A tyrosine stands out on the helical face of the target, a DUSAM domain-containing protein from Cystobacterineae. Around it lie aliphatic side chains, several acidic residues and the N-terminal loop.

Target sequence: MADELEWEPVRALARRVREGERLTLTAEVREMLERTAPEVGIGKADAAAALATAEKAEALLLECARRIKEGSDRIVDALYRAKRHRKAGDFDSARQEMREVLAIEVVPLYREIAEGQLEDMAEEP

Starting nanobody (VHH): QLQLVESGGGLVQAGGSMRLSCAASRNIDLLTMGWHRQAPGKQRELVAKIRVRKPTYADSVKGRFTISRDNTKNTVYLQMNSLKVEDTAVYYCAAHHIFTKEEYWGQGTQVTVSS

In silico complex, binder last:
């Protein structure tokens, strides 16, 4: 249970803000952003500074949502390409797909997936 | 649609060992895989789960059970050692998608531990 990531509240609030709603920095929103920021690779000090104003908190919210969306698209696409490479017997290209994710990915969950793929492929030709 | 099929259950003496397998009909890379069990007259409970490569165990089985996965075979395992009569239950393979949280369940396999 403690290991489960719950990002739908961040996604939902970000959608409302992108549709024109001003962010109200309630205690609930503050707690959500404090919890989510490290989950997407944003340090505690940076998160705390962003929560100093509603404007900065809104930017933090949108950055969290961006990292979640872009990171999931990135790892899903990379897994697809790596699978095709492995099926063709090209294990070097499959490993390279994962290395390219790790070169830019900051979200810990997405990094764990890529690292696990590399570990699984370490014994392949 | 993901199908999960358990195997390896049966009768074993207390103190013995047993290995359960769960074969998935599709790729499991983005799934948290796990095992639940339901003893007669009790609610179904989590036994073990594995997200990517990180296992989590119920307190009642720590040190005795080991979950593992082989993504190349779309298979997850539960190695059960030092079995006790109270481990008797139907064991279910379960999975949920890491991103969408969609859940999938197998039909279960009976494990009976005799004294």
């Amino acid at each position: 249970m403690a290991d489960e990531l719950e990002w739908e509240p961040v996604r939902a609030l970000a959608r409302r803000v992108r549709e024109g709603e001003r962010l109200t920095l309630t205690a609930e929103v503050r707690e959500m952003l404090e919890r989510t920021a490290p989950e997407v690779g944003i340090g505690k000090a940076d998160a705390a500074a962003a929560l100093a104003t509603a404007e900065k908190a809104e930017a933090l919210l949108l950055e969290c949502a961006r990292r979640i969306k872009e990171g999931s698209d990135r790892i899903v696409d990379a897994l697809y390409r790596a699978k095709r490479h492995r099926k063709a017997g090209d294990f070097d290209s499959a490993r390279q797909e994962m290395r390219e994710v790790l070169a830019i990915e900051v979200v810990p969950l997405y990094r764990e997936i890529a690292e696990g793929q590399l570990e699984d492929m370490a014994e392949e030709p | 649609q993901l199908q999960l099929v358990e195997s390896g259950g049966g009768l074993v003496q207390a103190g013995g060992s047993m290995r359960l397998s769960c074969a998935a009909s599709r790729n499991i890379d983005l799934l948290t895989m796990g095992w639940h069990r339901q003893a007669p007259g009790k609610q179904r409970e989590l036994v073990a789960k594995i997200r990517v490569r990180k296992p989590t165990y119920a307190d009642s089985v720590k040190g005795r059970f080991t979950i593992s996965r082989d993504n190349t075979k779309n298979t997850v395992y539960l190695q059960m050692n030092s079995l006790k009569v109270e481990d008797t239950a139907v064991y279910y393979c379960a999975a949920h998608h890491i991103f969408t949280k969609e859940e999938y369940w197998g039909q279960g396999t009976q494990v009976t531990v005799s004294s």

Every structure here is predicted, and each verdict on binding is computed from those models rather than measured. Numbering is sequential along each chain and follows no antibody scheme.

In the starting design, which is the first lead, the binder's Leu30, Val52, Ile98 and Phe99 cover a patch that includes the target's Leu79, Leu109, Tyr110 and Ile113. Binder Arg51 pairs with target Glu112, and binder Arg53 with target Glu119 and Asp120.

## Candidate 1

F99V, in CDR3, is predicted to bind far worse than the start. Phe99 lies against the target's Ser72, Ile75, Val76, Tyr110 and Ile113, whereas valine leaves them all and meets Trp7. The short side chain probably cannot reach into this patch.

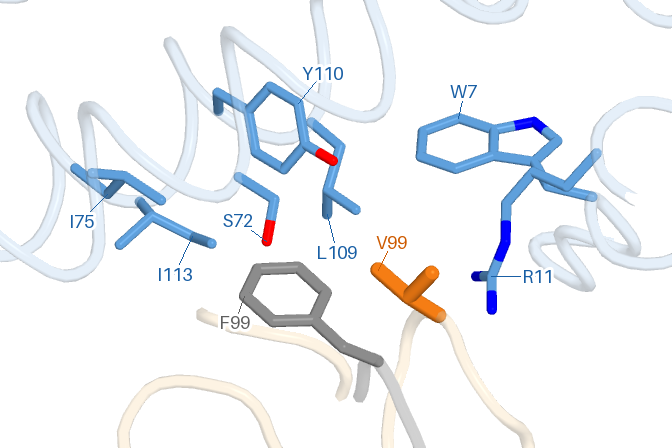
F99V is shown with the old side chain in gray, the new one in orange, and target residues including Trp7, Tyr110 and Ile113 in blue. Only one of the repeated predictions is pictured each time, with dashes for its possible hydrogen bonds; the text counts only contacts that most of the models share.

## Candidate 2

Together, the CDR3 edits I98E and K101R are computed to be strongly unfavorable. In the current lead, Ile98 rests on target Leu109, and Lys101 binds target Glu4 and the Leu5 backbone. The candidate cannot be placed reliably, so its contacts are unknown. A charge beside Leu109 may be costly, but neither edit is isolated.

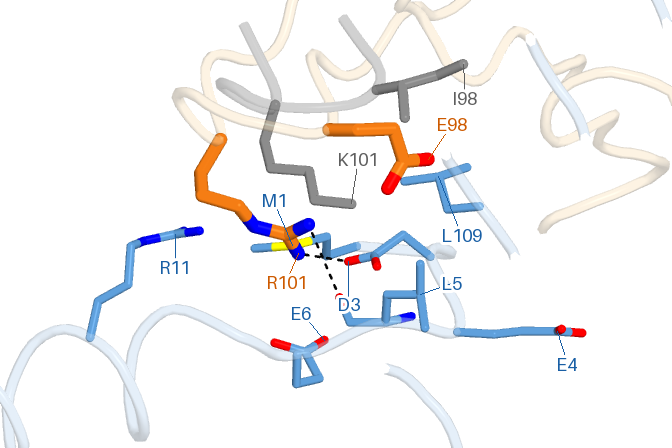
I98E and K101R appear with target Glu4, Leu5 and Leu109.

## Candidate 3

With D29S in CDR1 and I98P in CDR3, the nanobody is predicted to bind worse. Ser29 keeps the hydrogen bond to target Gln117, but Pro98 only grazes target Leu109, and binder Arg51 loses its bond to the target's Asp3 backbone. Weaker nonpolar packing is one possible cause.

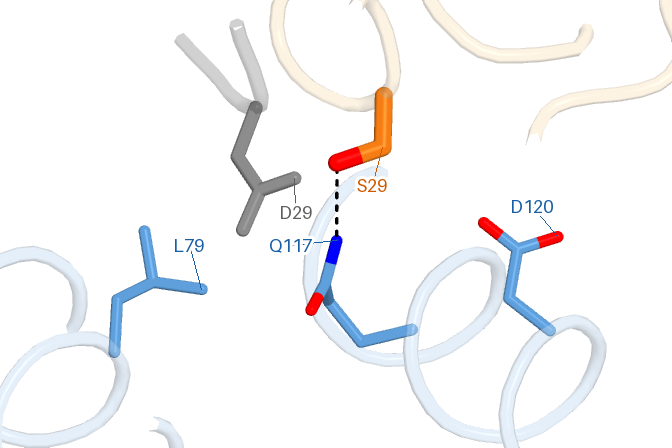
D29S is shown near target Leu79, Gln117 and Asp120.

## Candidate 4

R53K, in CDR2, is computed to be favorable and enters the current lead. Arginine forms salt bridges with the target's Glu119 and Asp120; lysine keeps the Asp120 bridge and still lies over Gly116. The positive charge still suits this acidic stretch of helix, but the reduced contacts do not explain the gain.

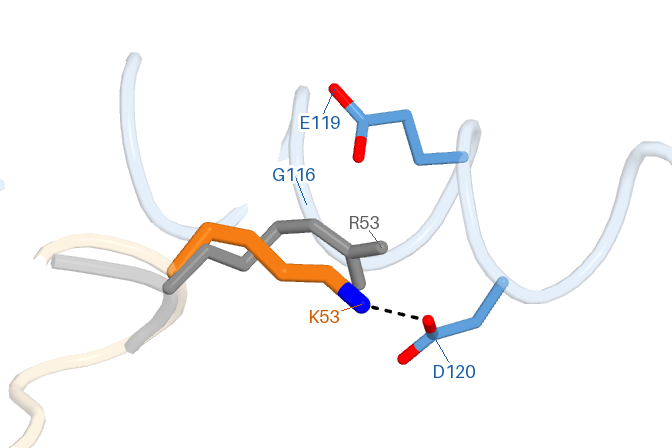
R53K faces target Gly116, Glu119 and Asp120.

## Candidate 5

The CDR2 pair R51Y and V52R is predicted to bind much worse. In the current lead, Arg51 forms a salt bridge with target Glu112, and Val52 sits against target Glu112 and Ile113. No dependable binding arrangement emerges for the candidate. Crowding is plausible, though either edit could be responsible.

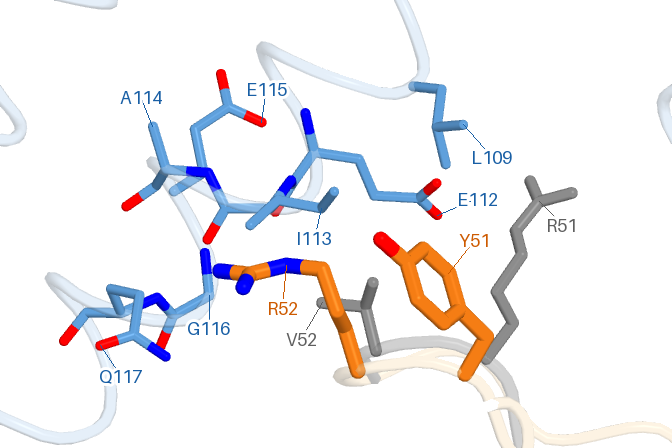
R51Y and V52R are laid onto the earlier design's pose, beside target Leu109, Glu112 and Ile113.

## Candidate 6

Combining D29E with F99M is computed to be unfavorable. Asp29 only brushes target Gln117 in the current lead, and glutamate adds just a faint contact with Arg86. Met99 retains the target's Ser72 and Tyr110 and gains Val76, but gives up Ile75, Leu109 and Ile113. Its flexible chain may fit less well, although the two effects cannot be separated.

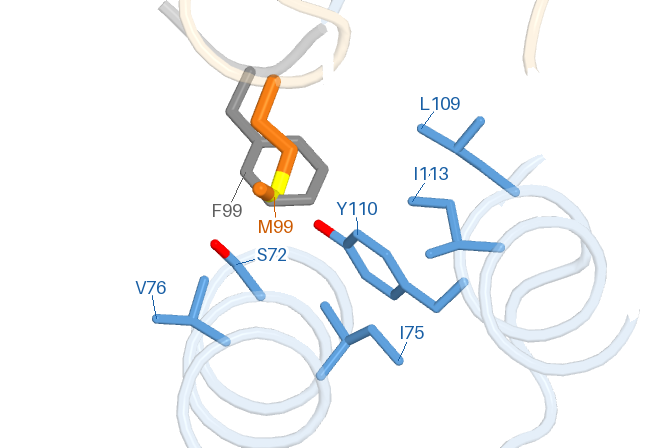
F99M is drawn among target Ser72, Val76, Tyr110 and Ile113.

## Candidate 7

I98V, in CDR3, is predicted to bind far worse. Isoleucine sits firmly on the target's Leu109, while valine, one carbon smaller, merely skims Leu109 and Ile113. Because this edit stands alone, it suggests that position 98 needs enough reach to cover that nonpolar surface.

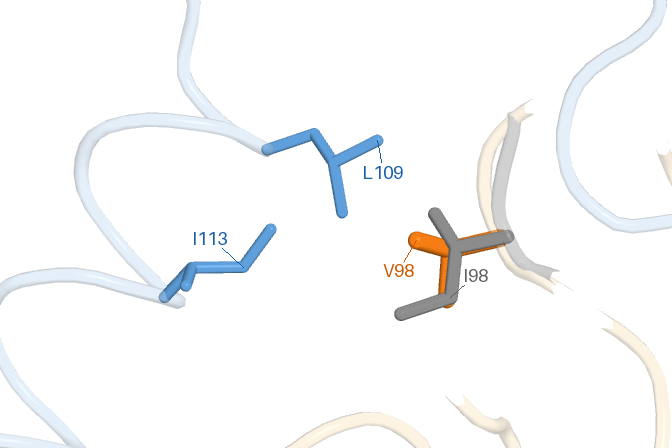
I98V is shown opposite target Leu109 and Ile113.

## Candidate 8

D29Y and F99S together are computed to be unfavorable. Tyr29 settles on target Leu79, while Ser99 leaves the Tyr110 patch for target Trp7 and a hydrogen bond to Arg11. The nanobody shifts, and its Leu30 loses the target's Leu79 and Ile113. The new contacts apparently do not repay the lost packing.

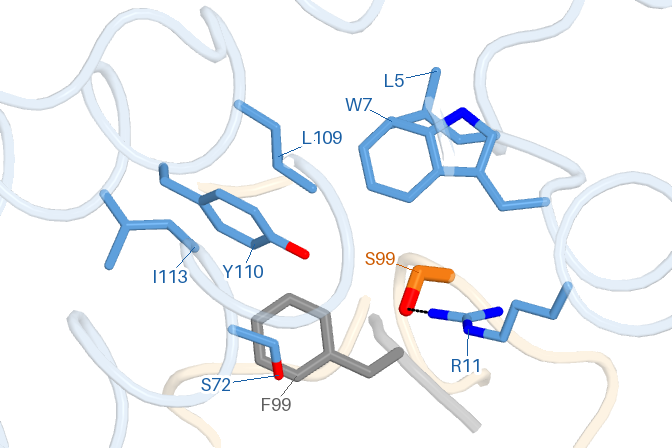
F99S appears with target Trp7, Arg11 and Tyr110.

## Candidate 9

T56N, in CDR2, leaves predicted binding about the same and is not carried forward. Thr56 has only a glancing contact with target Asp3, and asparagine finds no lasting partner. The position seems peripheral enough to accept either polar side chain.

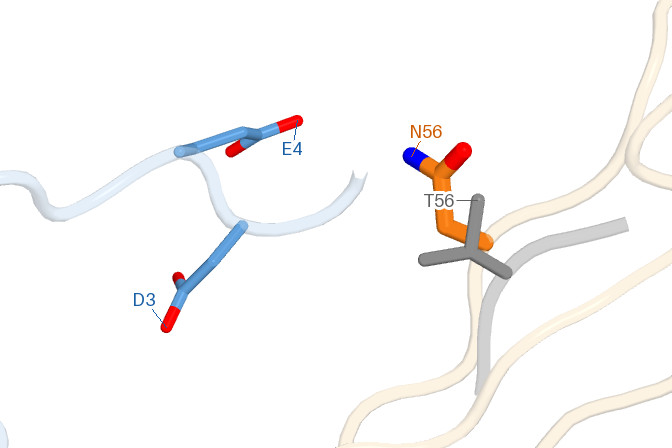
T56N is shown near target Asp3 and Glu4.

## Candidate 10

K53M is computed to be highly unfavorable. Methionine still lies over the target's Gly116 but cannot form lysine's salt bridge with Asp120. A new hydrogen bond from binder Asn71 to that aspartate does not compensate. Since methionine and lysine are similar in size, the missing charge is the likely cause.

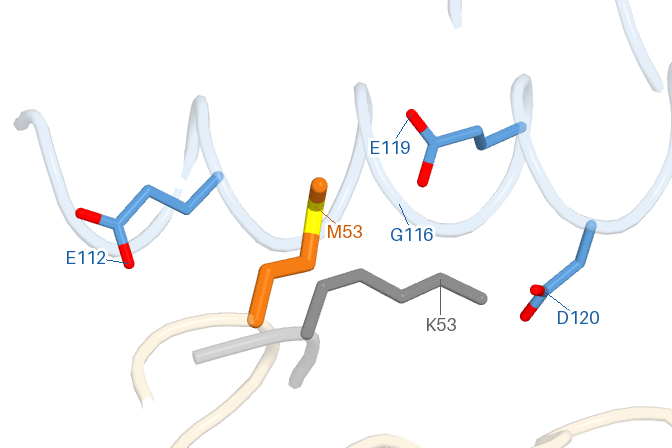
K53M is drawn with target Gly116, Glu119 and Asp120.

## Candidate 11

The candidate carrying D29T and K53S is predicted to bind worse. Thr29 gains target Leu79, but Ser53 lets go of target Gly116 and Asp120. Elsewhere, binder Arg51 loses its bridge to target Glu112, and binder Phe99 loses target Ile113. This fits a need for positive charge at 53, though D29T may contribute.

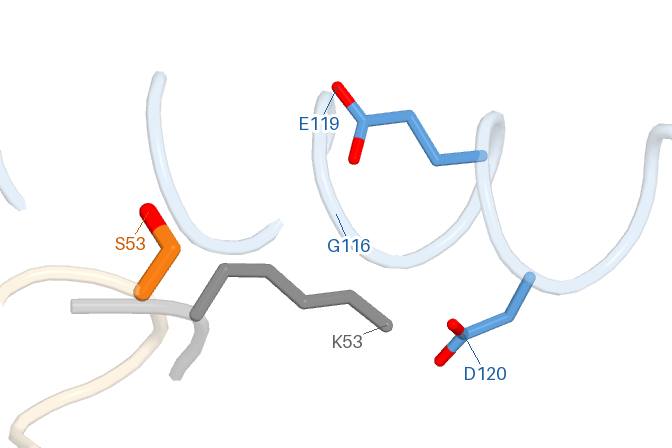
K53S is shown across from target Gly116, Glu119 and Asp120.

## Candidate 12

I98L with K101N, both in CDR3, is predicted to bind better, and both edits join the current lead. Leu98 keeps the target's Leu109 and also reaches Ile113. Asn101 preserves lysine's hydrogen bond to the target's Leu5 backbone and adds one to Glu6. Broader nonpolar coverage, the added polar contact or both could account for the gain.

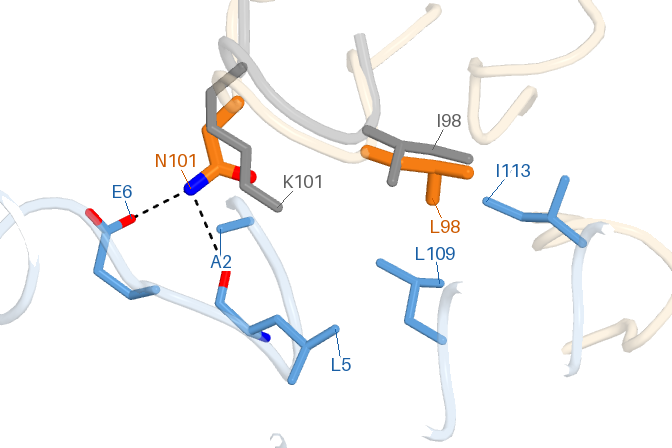
I98L and K101N appear with target Leu5, Glu6, Leu109 and Ile113.

## Candidate 13

F99L is computed to be favorable, so this candidate becomes the current lead. Leucine retains the contact with target Tyr110 and the hydrogen bond from its own backbone to target Arg11. It sheds the ring's contacts with Ser72, Ile75, Leu109 and Ile113, and binder Asn101 loses its bond to target Glu6.

These losses do not explain the improvement. Leucine may sit more easily beside Tyr110 than phenylalanine does, while offering reach that valine lacks.

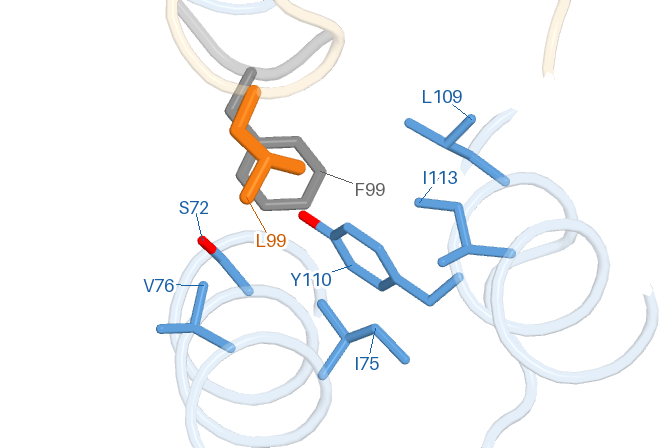
F99L is drawn among target Ser72, Leu109, Tyr110 and Ile113.

## Candidate 14

With N27F in CDR1 and R51G in CDR2, the design is predicted to bind far worse. Phe27 leans on target Lys83, which asparagine scarcely reaches, and binder Asp29 pairs with the same lysine. However, Gly51 loses target Glu112, and binder Lys53 loses target Gly116, Glu119 and Asp120. The loosening of CDR2 probably outweighs the gains in CDR1.

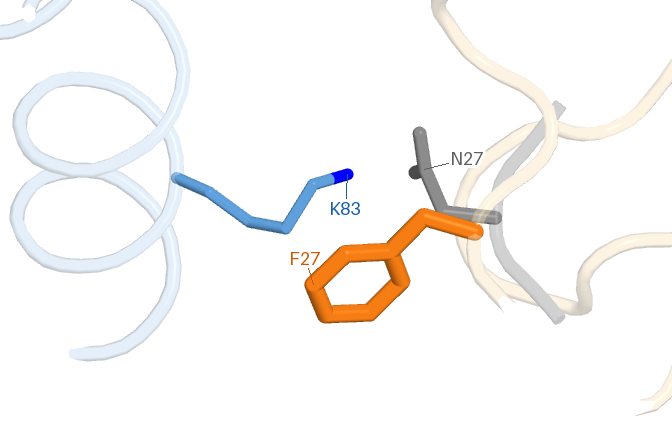
N27F is shown beside target Lys83.

## Candidate 15

V52T, in CDR2, is computed to be unfavorable. Threonine keeps valine's contacts with the target's Glu112 and Ile113 and adds a hydrogen bond to Glu112, while binder His96 loses target Met1. Removing water from a hydroxyl beside Ile113 may cost more than the new bond returns.

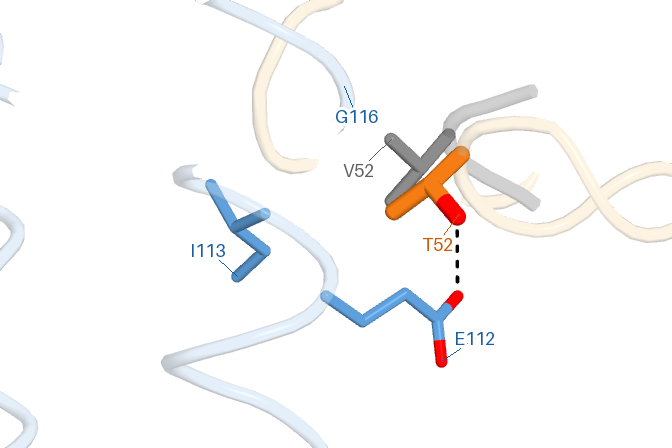
V52T faces target Glu112, Ile113 and Gly116.

## Candidate 16

The CDR1 edit M33F is predicted to bind much worse. Neither side chain holds a stable contact with the target, and the only addition is binder Lys49 against target Met1. The contacts leave the result unexplained; the ring might disturb the nanobody's own interior.

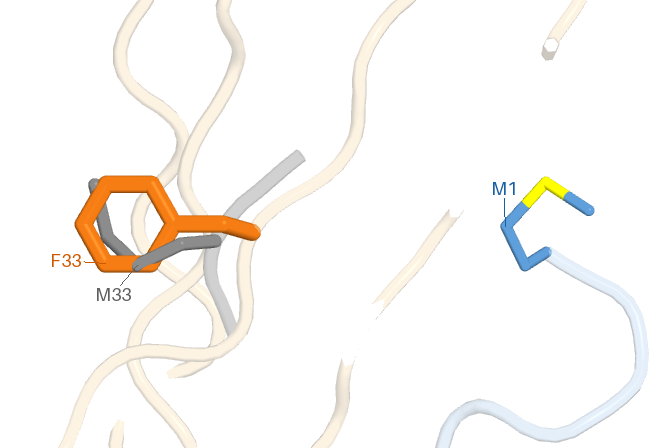
M33F is shown with target Met1.

## Candidate 17

Pairing K54H in CDR2 with A95F in CDR3 is computed to be strongly unfavorable. Lys54 has no consistent partner in the current lead, whereas histidine touches and hydrogen-bonds to target Glu112. Phe95 loses alanine's marginal contact with target Met1. Neither change accounts for so large a drop, although bulk at the base of CDR3 could distort the loop.

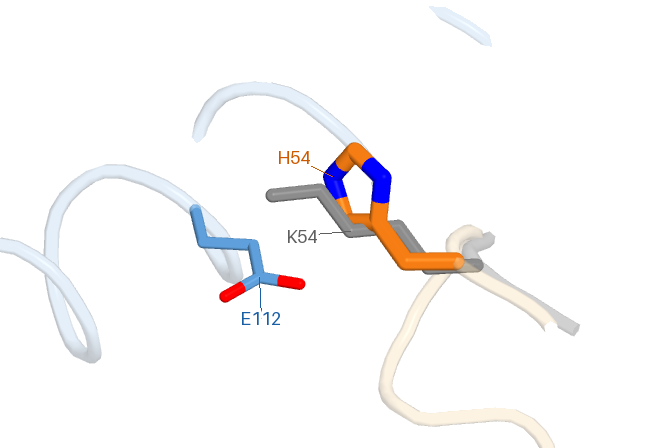
K54H appears beside target Glu112.

## Candidate 18

V52G and P55A, both in CDR2, give a candidate predicted to bind far worse. Gly52 loses the target's Glu112 and Ile113, and neighboring binder Lys53 lifts off target Gly116. Position 55 has no lasting target contact before or after. Lost packing and a more flexible loop may both contribute.

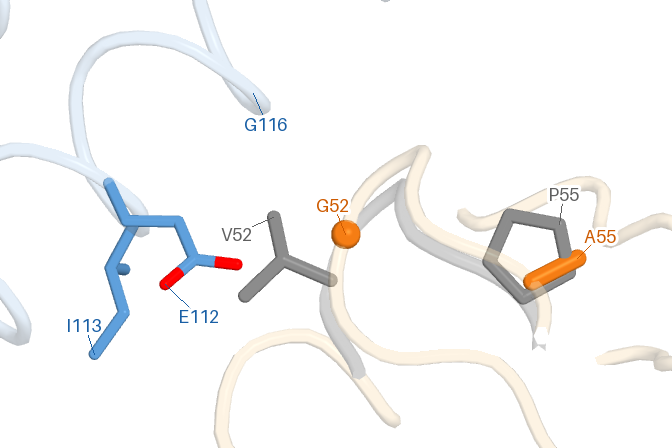
V52G and P55A are drawn with target Glu112, Ile113 and Gly116.

## Candidate 19

R51Q is computed to be roughly neutral, and the current lead keeps arginine. Glutamine replaces the salt bridge to target Glu112 with a hydrogen bond and close packing. A polar partner for that glutamate therefore seems sufficient, even without a charge.

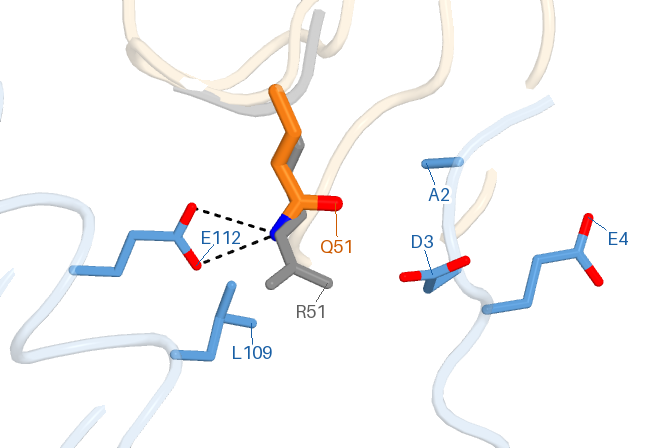
R51Q is shown with target Asp3, Leu109 and Glu112.

## The final design

The best design overall is candidate 13, which carries R53K, I98L, F99L and K101N. It is predicted to bind far better than the start, and its interface is modelled with confidence.

Final sequence: QLQLVESGGGLVQAGGSMRLSCAASRNIDLLTMGWHRQAPGKQRELVAKIRVKKPTYADSVKGRFTISRDNTKNTVYLQMNSLKVEDTAVYYCAAHHLLTNEEYWGQGTQVTVSS

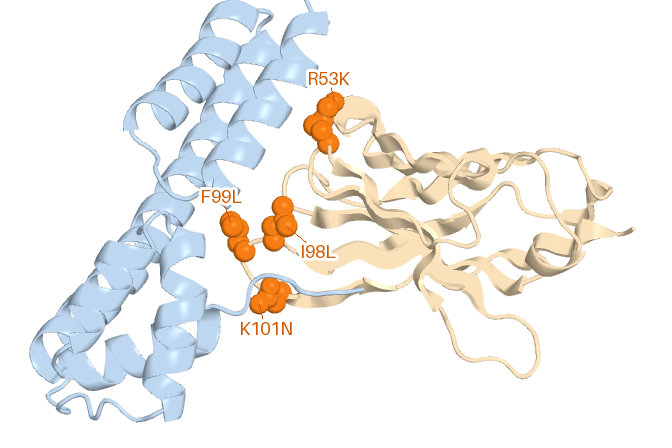
The final complex shows the target in pale blue and the binder in pale orange, with side chains that differ from the start as orange spheres.

## What this target wants

The predictions favor aliphatic side chains over the target's nonpolar patch: binder Leu98 on Leu109 and Ile113, binder Leu99 on Tyr110, and binder Val52 against Glu112 and Ile113. Leucine's advantage is isolated at 99, but at 98 it comes only together with Asn101, which holds the target's Leu5 backbone. Binder Leu30 also covers the patch, and binder Thr32 and His96 meet target Met1, though none of these is tested by an edit.

Along the acidic helix, the models favor a positive charge at binder position 53 facing target Asp120, with lysine ahead of arginine. Position 51 accepts either arginine or glutamine as a partner for target Glu112.

The computed results argue against valine at 98 or 99, an uncharged residue at 53, threonine at 52 and phenylalanine at 33. Glycine at 51 or 52 also looks risky, though only paired edits test it. Extra contacts alone are a poor guide here: V52T adds a hydrogen bond and is predicted to bind worse, while F99L sheds contacts and is predicted to bind better.